# Side-chain changes in a minibinder designed against an XdhC family protein

The target, an XdhC family protein from Pseudomonadota or possibly one domain of it, has the sequence: MSNEPNILDPLKIAETWCNDGRKVALATVIETWGSAPRPIGSHLVIDEEGNFQGSVSGGCVEGAVIAEAMDIIESGTPKILEFGVADETAWRVGLSCGGRIRVYVERVDG

The starting design is a minibinder of 89 residues: SKEARRKLAILAKSGEIMARDLLENGGKMSEEERKERMRLFFPLLRIIANFIESEELREELLEQAKKIKWDDKEQYEIVFSIVAKAINQ

Predicted complex (target, then binder):
């Protein structure tokens, strides 16, 4: 079901937060290259106040993903974010954890 | 709380990585790219501030964040020293 520690399933958390009336975004790792910190399918759940659960990069780019999620929650327009290789990405954030990842961020309807 | 401090540390790591990227690579970026990267710093620091329990540190963080320039290493150090104080309290 869930991994230890932080064993809560991000998708169930997203559902719970939506049912509580929160605006929620869900970030999903959709592609990885090299020694990416988290596997494809990893989730980060974010609410409108910046509370979050889960992980897409083990701390490397969570802040950037959460900041983008604030705009996506308001607009409803999903985005694909790419991190790692500075010269080839819209986000030029180096992953000190290694690798390159592509993250899909979308608002979750309640 | 312990959970709030853990999340604060995660966000601080992300913010420091963003700052390091700007310091190291900002000169290679177009002005438009630098502006876009900088535009995201204040919302991130507001989110970080939400996890800071001390009202004094929260307010100081937000005030100092307004002074950040993409190439100002010392201002980044001031901002993240405030975050470090909050993590260690």

The site on the target comprises a helix running from about V61 to D71, a short strand from G50 to Q53, and loops that include G59, C60, W91 and V93. The binder initially covers it with two helices. Helix 1 gathers K7, I10 and L11 around target F52, hydrogen bonds through S14 to the backbone at the start of the target helix, and reaches target W91 with M18. Helix 2 sets R37 and L40 against the same tryptophan, pairs R39 with target D71, and lays L44 over target G63.

All structures and outcomes described here come from computation, and none reflects a measured affinity. Each mutant of the binder is compared with its parent sequence, the best design up to that point.

## 1. R6K

The mutation R6K in helix 1 makes predicted binding weaker. R6 has no consistent partner on the target, yet with lysine in its place the binder cannot be positioned with confidence. The positive charge is conserved, and the contacts do not explain the loss. The parent sequence is retained.

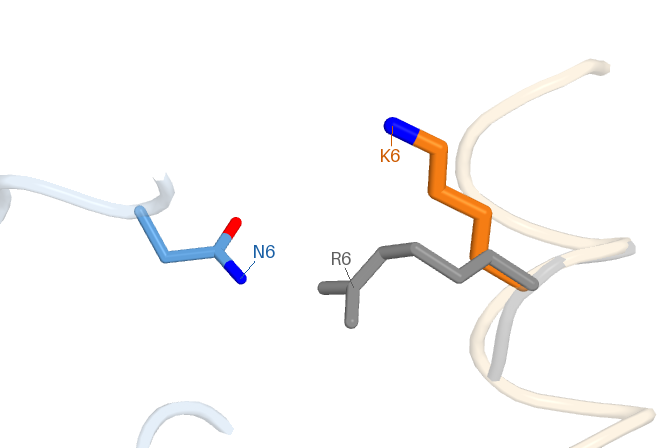
R6K overlaid on the parent's pose, with the old side chain in gray, the new one in orange and target N6 in blue. Only one of the repeated predictions is pictured each time, with dashes for its possible hydrogen bonds; the discussion ignores those that don't recur across predictions.

## 2. L40I

With L40I in helix 2, the modelled interaction is essentially unchanged. Isoleucine rests against target E68 and W91 as leucine does, although binder I47 loses touch with target G50. This patch appears to accept either branching pattern in a hydrophobic side chain of this size. The mutation is not carried forward.

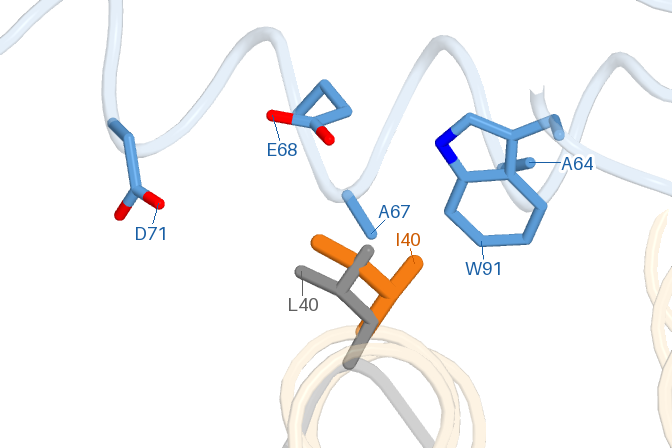
L40I with target A64, A67, E68, D71 and W91.

## 3. R6Y and I17V

The helix 1 double mutant R6Y and I17V ranks about level with the parent sequence, which stays in place. Tyrosine at position 6, like arginine, forms no lasting contact. The shorter V17 keeps target V93 but no longer reaches C60. Elsewhere, binder S14 loses its hydrogen bond to the backbone of target C60, while binder E3 gains one to target Q53. These changes may offset one another, or each may matter little.

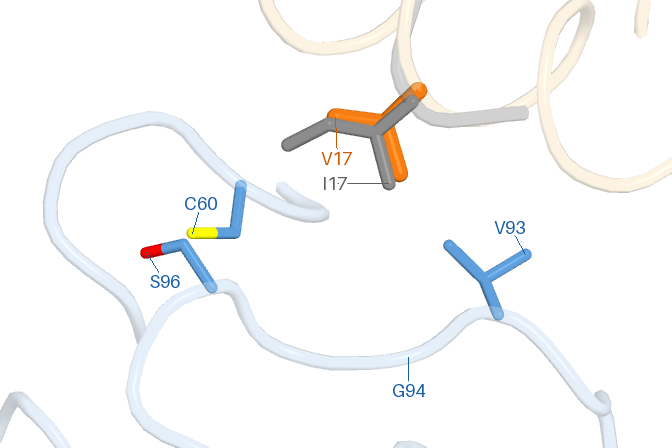
I17V with target C60, V93, G94 and S96.

## 4. L11Y and N50I

Combining L11Y in helix 1 with N50I in helix 2 makes the design much less likely to bind, by the model. In the parent, L11 lies against target F52 and N50 only grazes target E49; the mutant has no reliable placement. A bulky tyrosine may fit poorly beside F52, but its effect cannot be separated from the loss of a polar group at position 50. Both mutations are discarded.

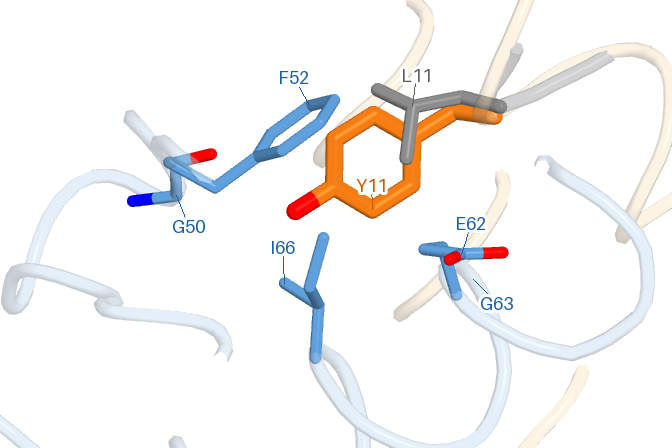
L11Y superimposed on the parent's pose, near target G50, F52, E62, G63 and I66.

## 5. R39K and L44R

The predicted effect of R39K with L44R, both in helix 2, is strongly negative. The parent's R39 forms a salt bridge with target D71 and its L44 covers target G63, whereas the mutant yields no dependable complex. Lysine preserves the charge needed for the bridge, so arginine is the more plausible cause: glycine leaves a shallow surface where a long charged side chain could be hard to accommodate. Neither mutation is tested alone, and neither is kept.

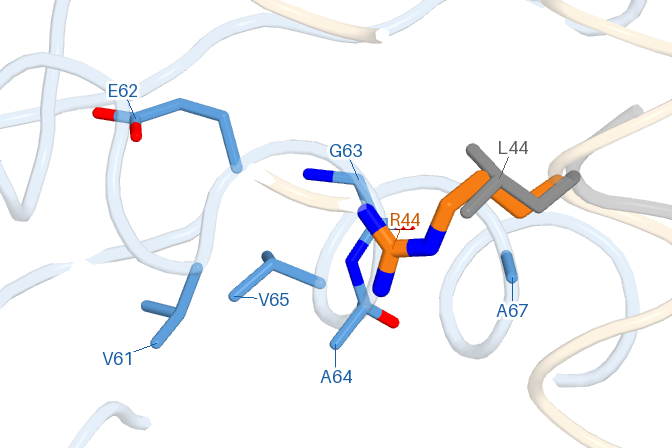
L44R overlaid on the parent's pose, with target V61 to V65 and A67.

## 6. I10V and I17P

Introducing I10V and I17P into helix 1 gives a mutant that ranks far lower. The original I10 contacts target F52 and E62, and I17 contacts target C60 and V93. After mutation, the binder's position is uncertain. Proline lacks the amide hydrogen that sustains a helix and may distort this one, although the smaller valine could also contribute. The parent sequence stands.

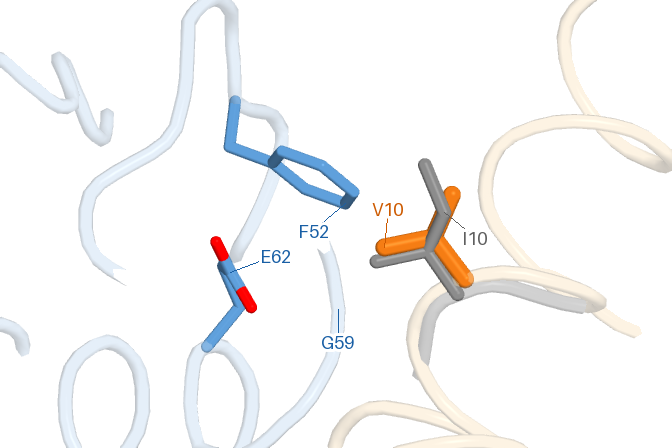
I10V with target F52, G59 and E62.

## 7. F51R

The modelled interaction gets stronger with F51R in helix 2. Phenylalanine simply rests on target G50. Arginine preserves that contact and adds hydrogen bonds to the backbone of target E49 and G50, as well as to target N51. This edge of the site offers polar groups that a phenyl ring cannot satisfy, which probably explains the advantage of a long hydrogen bond donor. The mutant becomes the parent sequence.

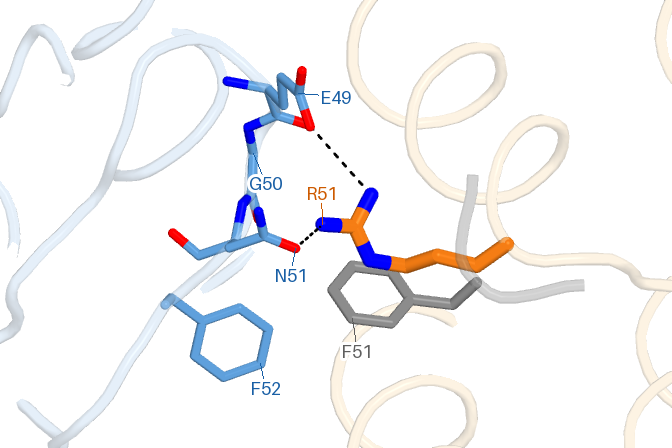
F51R with target E49, G50, N51 and F52.

## 8. K13T and R51V

Predicted binding is much weaker when K13T accompanies R51V. In the parent, K13 in helix 1 leans on target G59, and R51 hydrogen bonds to target E49, G50 and N51. The mutant cannot be placed reliably. A valine side chain cannot form those bonds, and both new residues branch at the beta carbon, which tends to disfavor a helix. Either mutation could be responsible, and both are dropped.

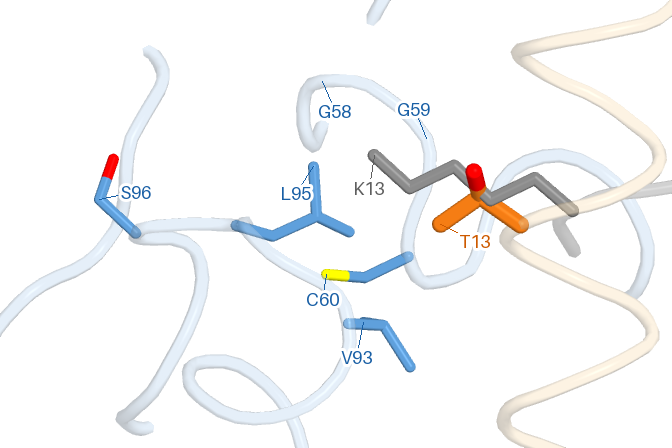
K13T with target G58, G59, C60, V93, L95 and S96.

## 9. I17V and R51Q

The mutant carrying I17V and R51Q ranks lower and is set aside. Its pose is too uncertain to show what becomes of the I17 contacts with target C60 and V93, or of the R51 hydrogen bonds. Because I17V is tolerated in mutant 3, suspicion falls mainly on R51Q. Glutamine can donate hydrogen bonds, but it lacks the reach and charge of arginine.

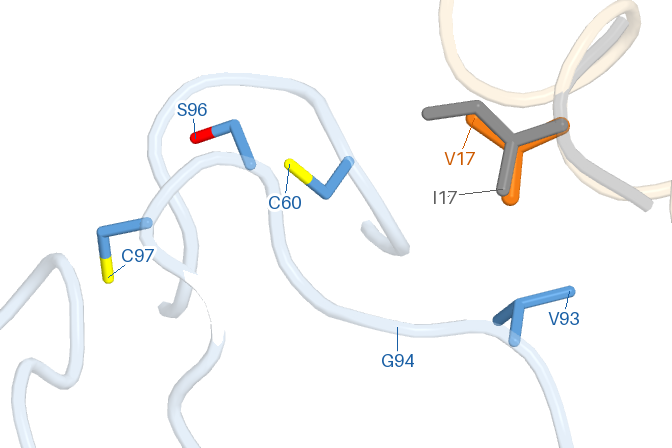
I17V with target C60, V93, G94, S96 and C97.

## 10. K13S and P43I

Together, K13S in helix 1 and P43I in helix 2 make predicted binding much stronger. P43 hardly reaches target A67, whereas isoleucine sits against both A67 and M70. S13 retains only a glancing contact with target G59.

Nearby contacts also shift. Binder N25 now meets target R92, while S14 loses its hydrogen bond to the target G59 backbone and R39 loses a salt bridge with target E68. Binder E36 exchanges one acidic neighbor, target E68, for another, D71. Filling a hydrophobic patch while removing a proline from a helix is a plausible source of the gain, although the share due to K13S is unknown. Both mutations enter the parent sequence.

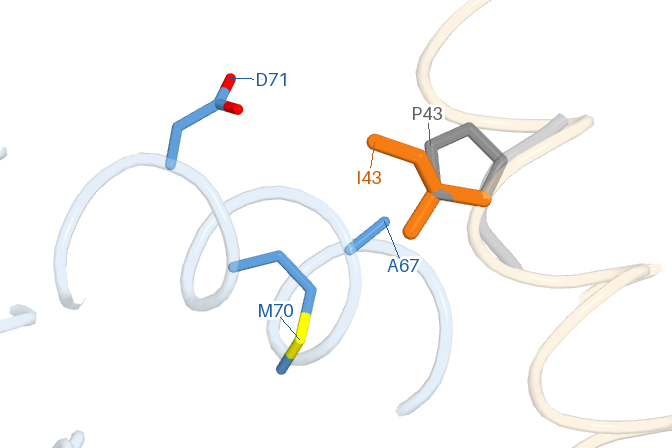
P43I with target A67, M70 and D71.

## 11. K7M and M18F

The predicted effect of K7M with M18F, both in helix 1, is roughly neutral. M7 stays against target F52 but gives up lysine's hydrogen bonds to the F52 backbone and to target Q53. F18 occupies methionine's place on target A64 and W91. Binder S14 trades hydrogen bonds to the backbone of target C60 and E62 for packing against V61 and E62, and binder D21 loses contact with target R92. New packing may compensate for the polar losses. Neither mutation is adopted.

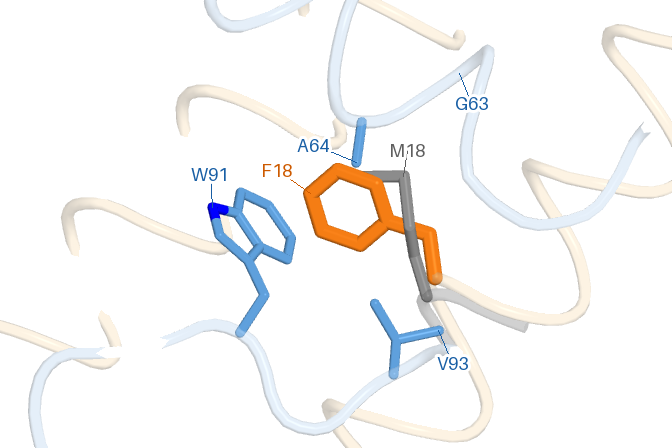
M18F with target G63, A64, W91 and V93.

## 12. K7M and I10Y

When K7M is paired with I10Y, the modelled interaction gets much weaker. M7 again keeps its packing on target F52 without the hydrogen bonds. Y10 retains target F52 and E62, extends to G58 and G59, and hydrogen bonds to E62 and the G59 backbone. Binder M18 also gains contact with target G63.

These added contacts do not account for the decline. Since K7M is tolerated in mutant 11, tyrosine is the likelier cause, perhaps because its ring strains the fit against the glycine loop. The parent sequence is unchanged.

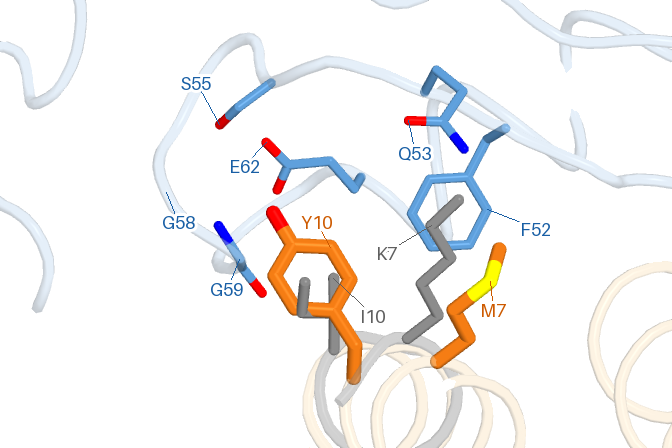
I10Y and K7M with target F52, Q53, S55, G58, G59 and E62.

## 13. I10T and I17M

With I10T and I17M in helix 1, the design is more likely to bind, by the model. Threonine keeps the contacts with target F52 and E62. Methionine gives up isoleucine's packing on target C60 and V93 and merely brushes C60. A close approach between the positive charges of binder R37 and target R92 also disappears. Relief of that repulsion, or a small polar side chain beside E62, could help, but the contacts offer no clear explanation. The pair is carried forward.

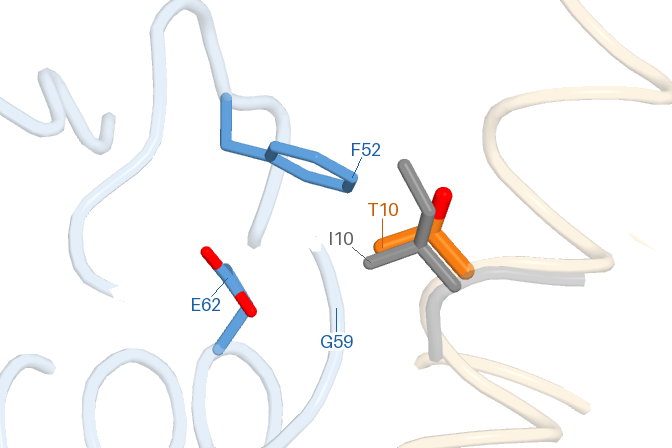
I10T with target F52, G59 and E62.

## 14. R37V and R51N

Mutating two helix 2 arginines, through R37V and R51N, weakens predicted binding. V37 still touches target W91 but lacks the hydrogen bond to the backbone of target A90. Asparagine at binder position 51 makes no persistent contact, so the bonds to target E49, G50 and N51 vanish. Both positions lose a long donor, and either loss could explain the result. The parent sequence keeps its arginines.

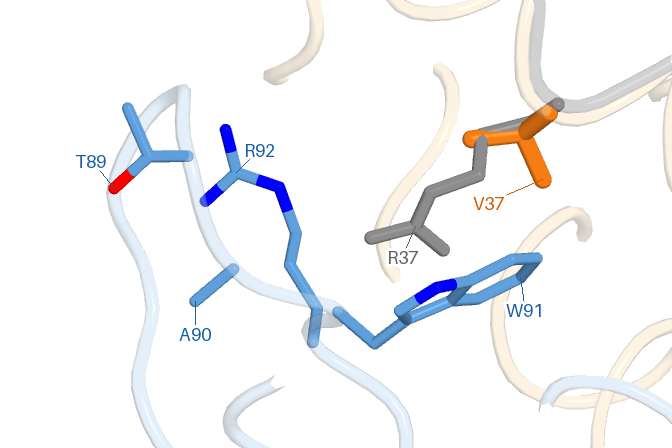
R37V with target T89, A90, W91 and R92.

## 15. E3P and D21E

E3P and D21E in helix 1 leave predicted binding about where it was. In the parent, E3 has only marginal contact with target Q53, and D21 lies against target V93. Neither replacement engages the target consistently, suggesting that these contacts contribute little. Proline is also generally easier to accommodate in the first turn of a helix than in its middle. The mutations are not retained.

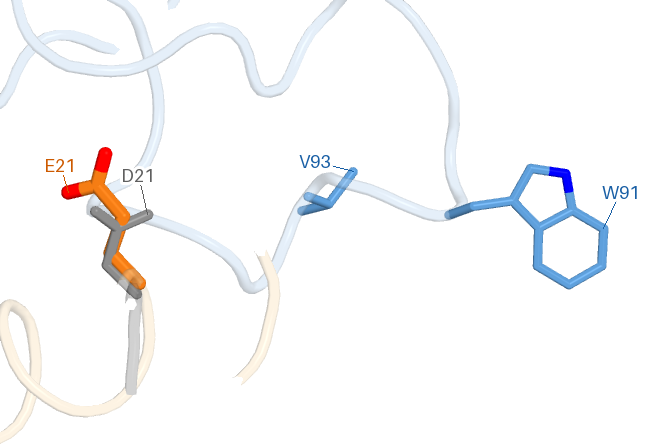
D21E with target W91 and V93.

## 16. T10V and R51F

T10V combined with the reversion R51F ranks lower than the parent sequence. Valine meets target F52 and E62 just as threonine does. Phenylalanine lies against target G50 and N51 but supplies none of arginine's hydrogen bonds. The result agrees with mutant 7 in favoring arginine, although removal of the threonine hydroxyl may add to the cost. Neither change is kept.

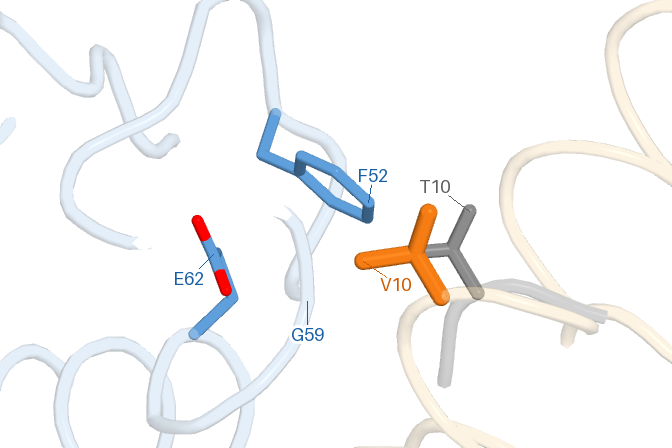
T10V with target F52, G59 and E62.

## 17. K7I and E36D

For K7I in helix 1 with E36D in helix 2, the predicted effect is large and negative. The binder adopts a different pose, in which I7 touches target I30 and Y104 in place of lysine's packing and backbone hydrogen bond at F52. D36 has no regular partner, whereas E36 sits near the like charge of target D71. Loss of the hydrogen bond alone seems an insufficient explanation, because mutant 11 tolerates it. The branched shape of isoleucine or the lower helix propensity of aspartate may matter more. The mutant is discarded.

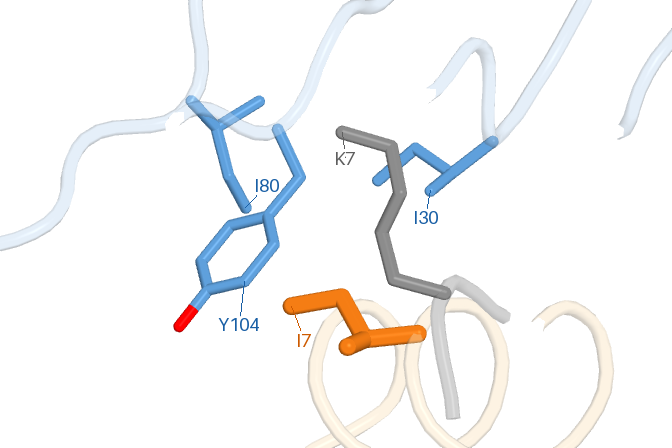
K7I with target I30, I80 and Y104, the parent binder being overlaid on the mutant's pose.

## 18. L11Q and L44R

The modelled interaction becomes far weaker with L11Q and L44R, and the parent sequence is retained. The two leucines cover target F52 and G63, respectively, and no trustworthy pose emerges once both are polar. Together with mutants 4 and 5, this suggests that both positions suit an aliphatic side chain of moderate size, though neither is ever mutated alone.

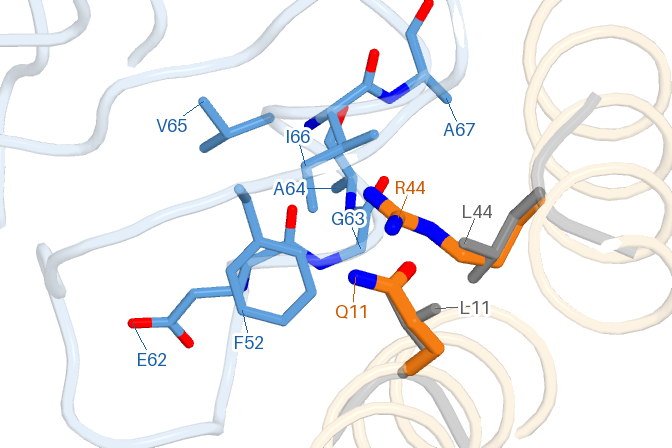
L11Q and L44R superimposed on the parent's pose, with target F52 and E62 to A67.

## The final design and what the predictions favor

The best design overall is mutant 13, which carries I10T, K13S, I17M, P43I and F51R. It ranks far higher than the starting design, and its interface is predicted with confidence.

Its sequence is: SKEARRKLATLASSGEMMARDLLENGGKMSEEERKERMRLFFILLRIIANRIESEELREELLEQAKKIKWDDKEQYEIVFSIVAKAINQ

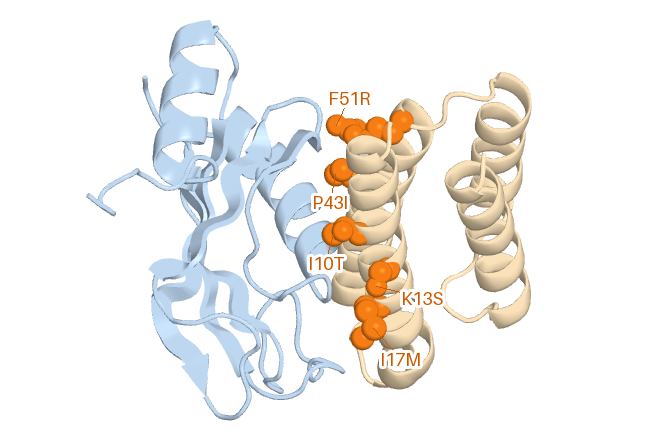
The whole final complex, with the target in pale blue, the binder in pale orange and the side chains that differ from the start as orange spheres.

The predictions favor a binder with a hydrophobic center and long polar side chains at its edges. On helix 2, L40, I43, L44 and I47 cover the target helix around G63, A67, E68 and M70. Isoleucine in place of proline at position 43 accompanies the largest predicted gain, jointly with serine at 13. At one edge, arginine at 51 hydrogen bonds to target E49, G50 and N51, and this is the only improvement traced to a single mutation. Toward the other, R37 reaches the backbone of target A90 and R39 pairs with target D71.

On helix 1, the favored arrangement surrounds target F52 with a long unbranched side chain at 7, a compact one such as threonine at 10, and leucine at 11. S14 hydrogen bonds to the target backbone around C60 to G63, although no mutant tests its importance. Position 18 appears to accept methionine or phenylalanine against target W91, and position 40 leucine or isoleucine. Positions 3 and 21 seem permissive, and close packing at 17 appears dispensable.

The predictions argue against shorter or nonpolar residues at 51, arginine at 44, tyrosine at 10, tyrosine or glutamine at 11, isoleucine at 7 and proline in the middle of an interface helix. Most of these cautions rest on paired mutations and remain inferences. Additional contacts alone do not ensure stronger predicted binding; the side chain making them apparently also has to suit the space and polarity of its part of the site.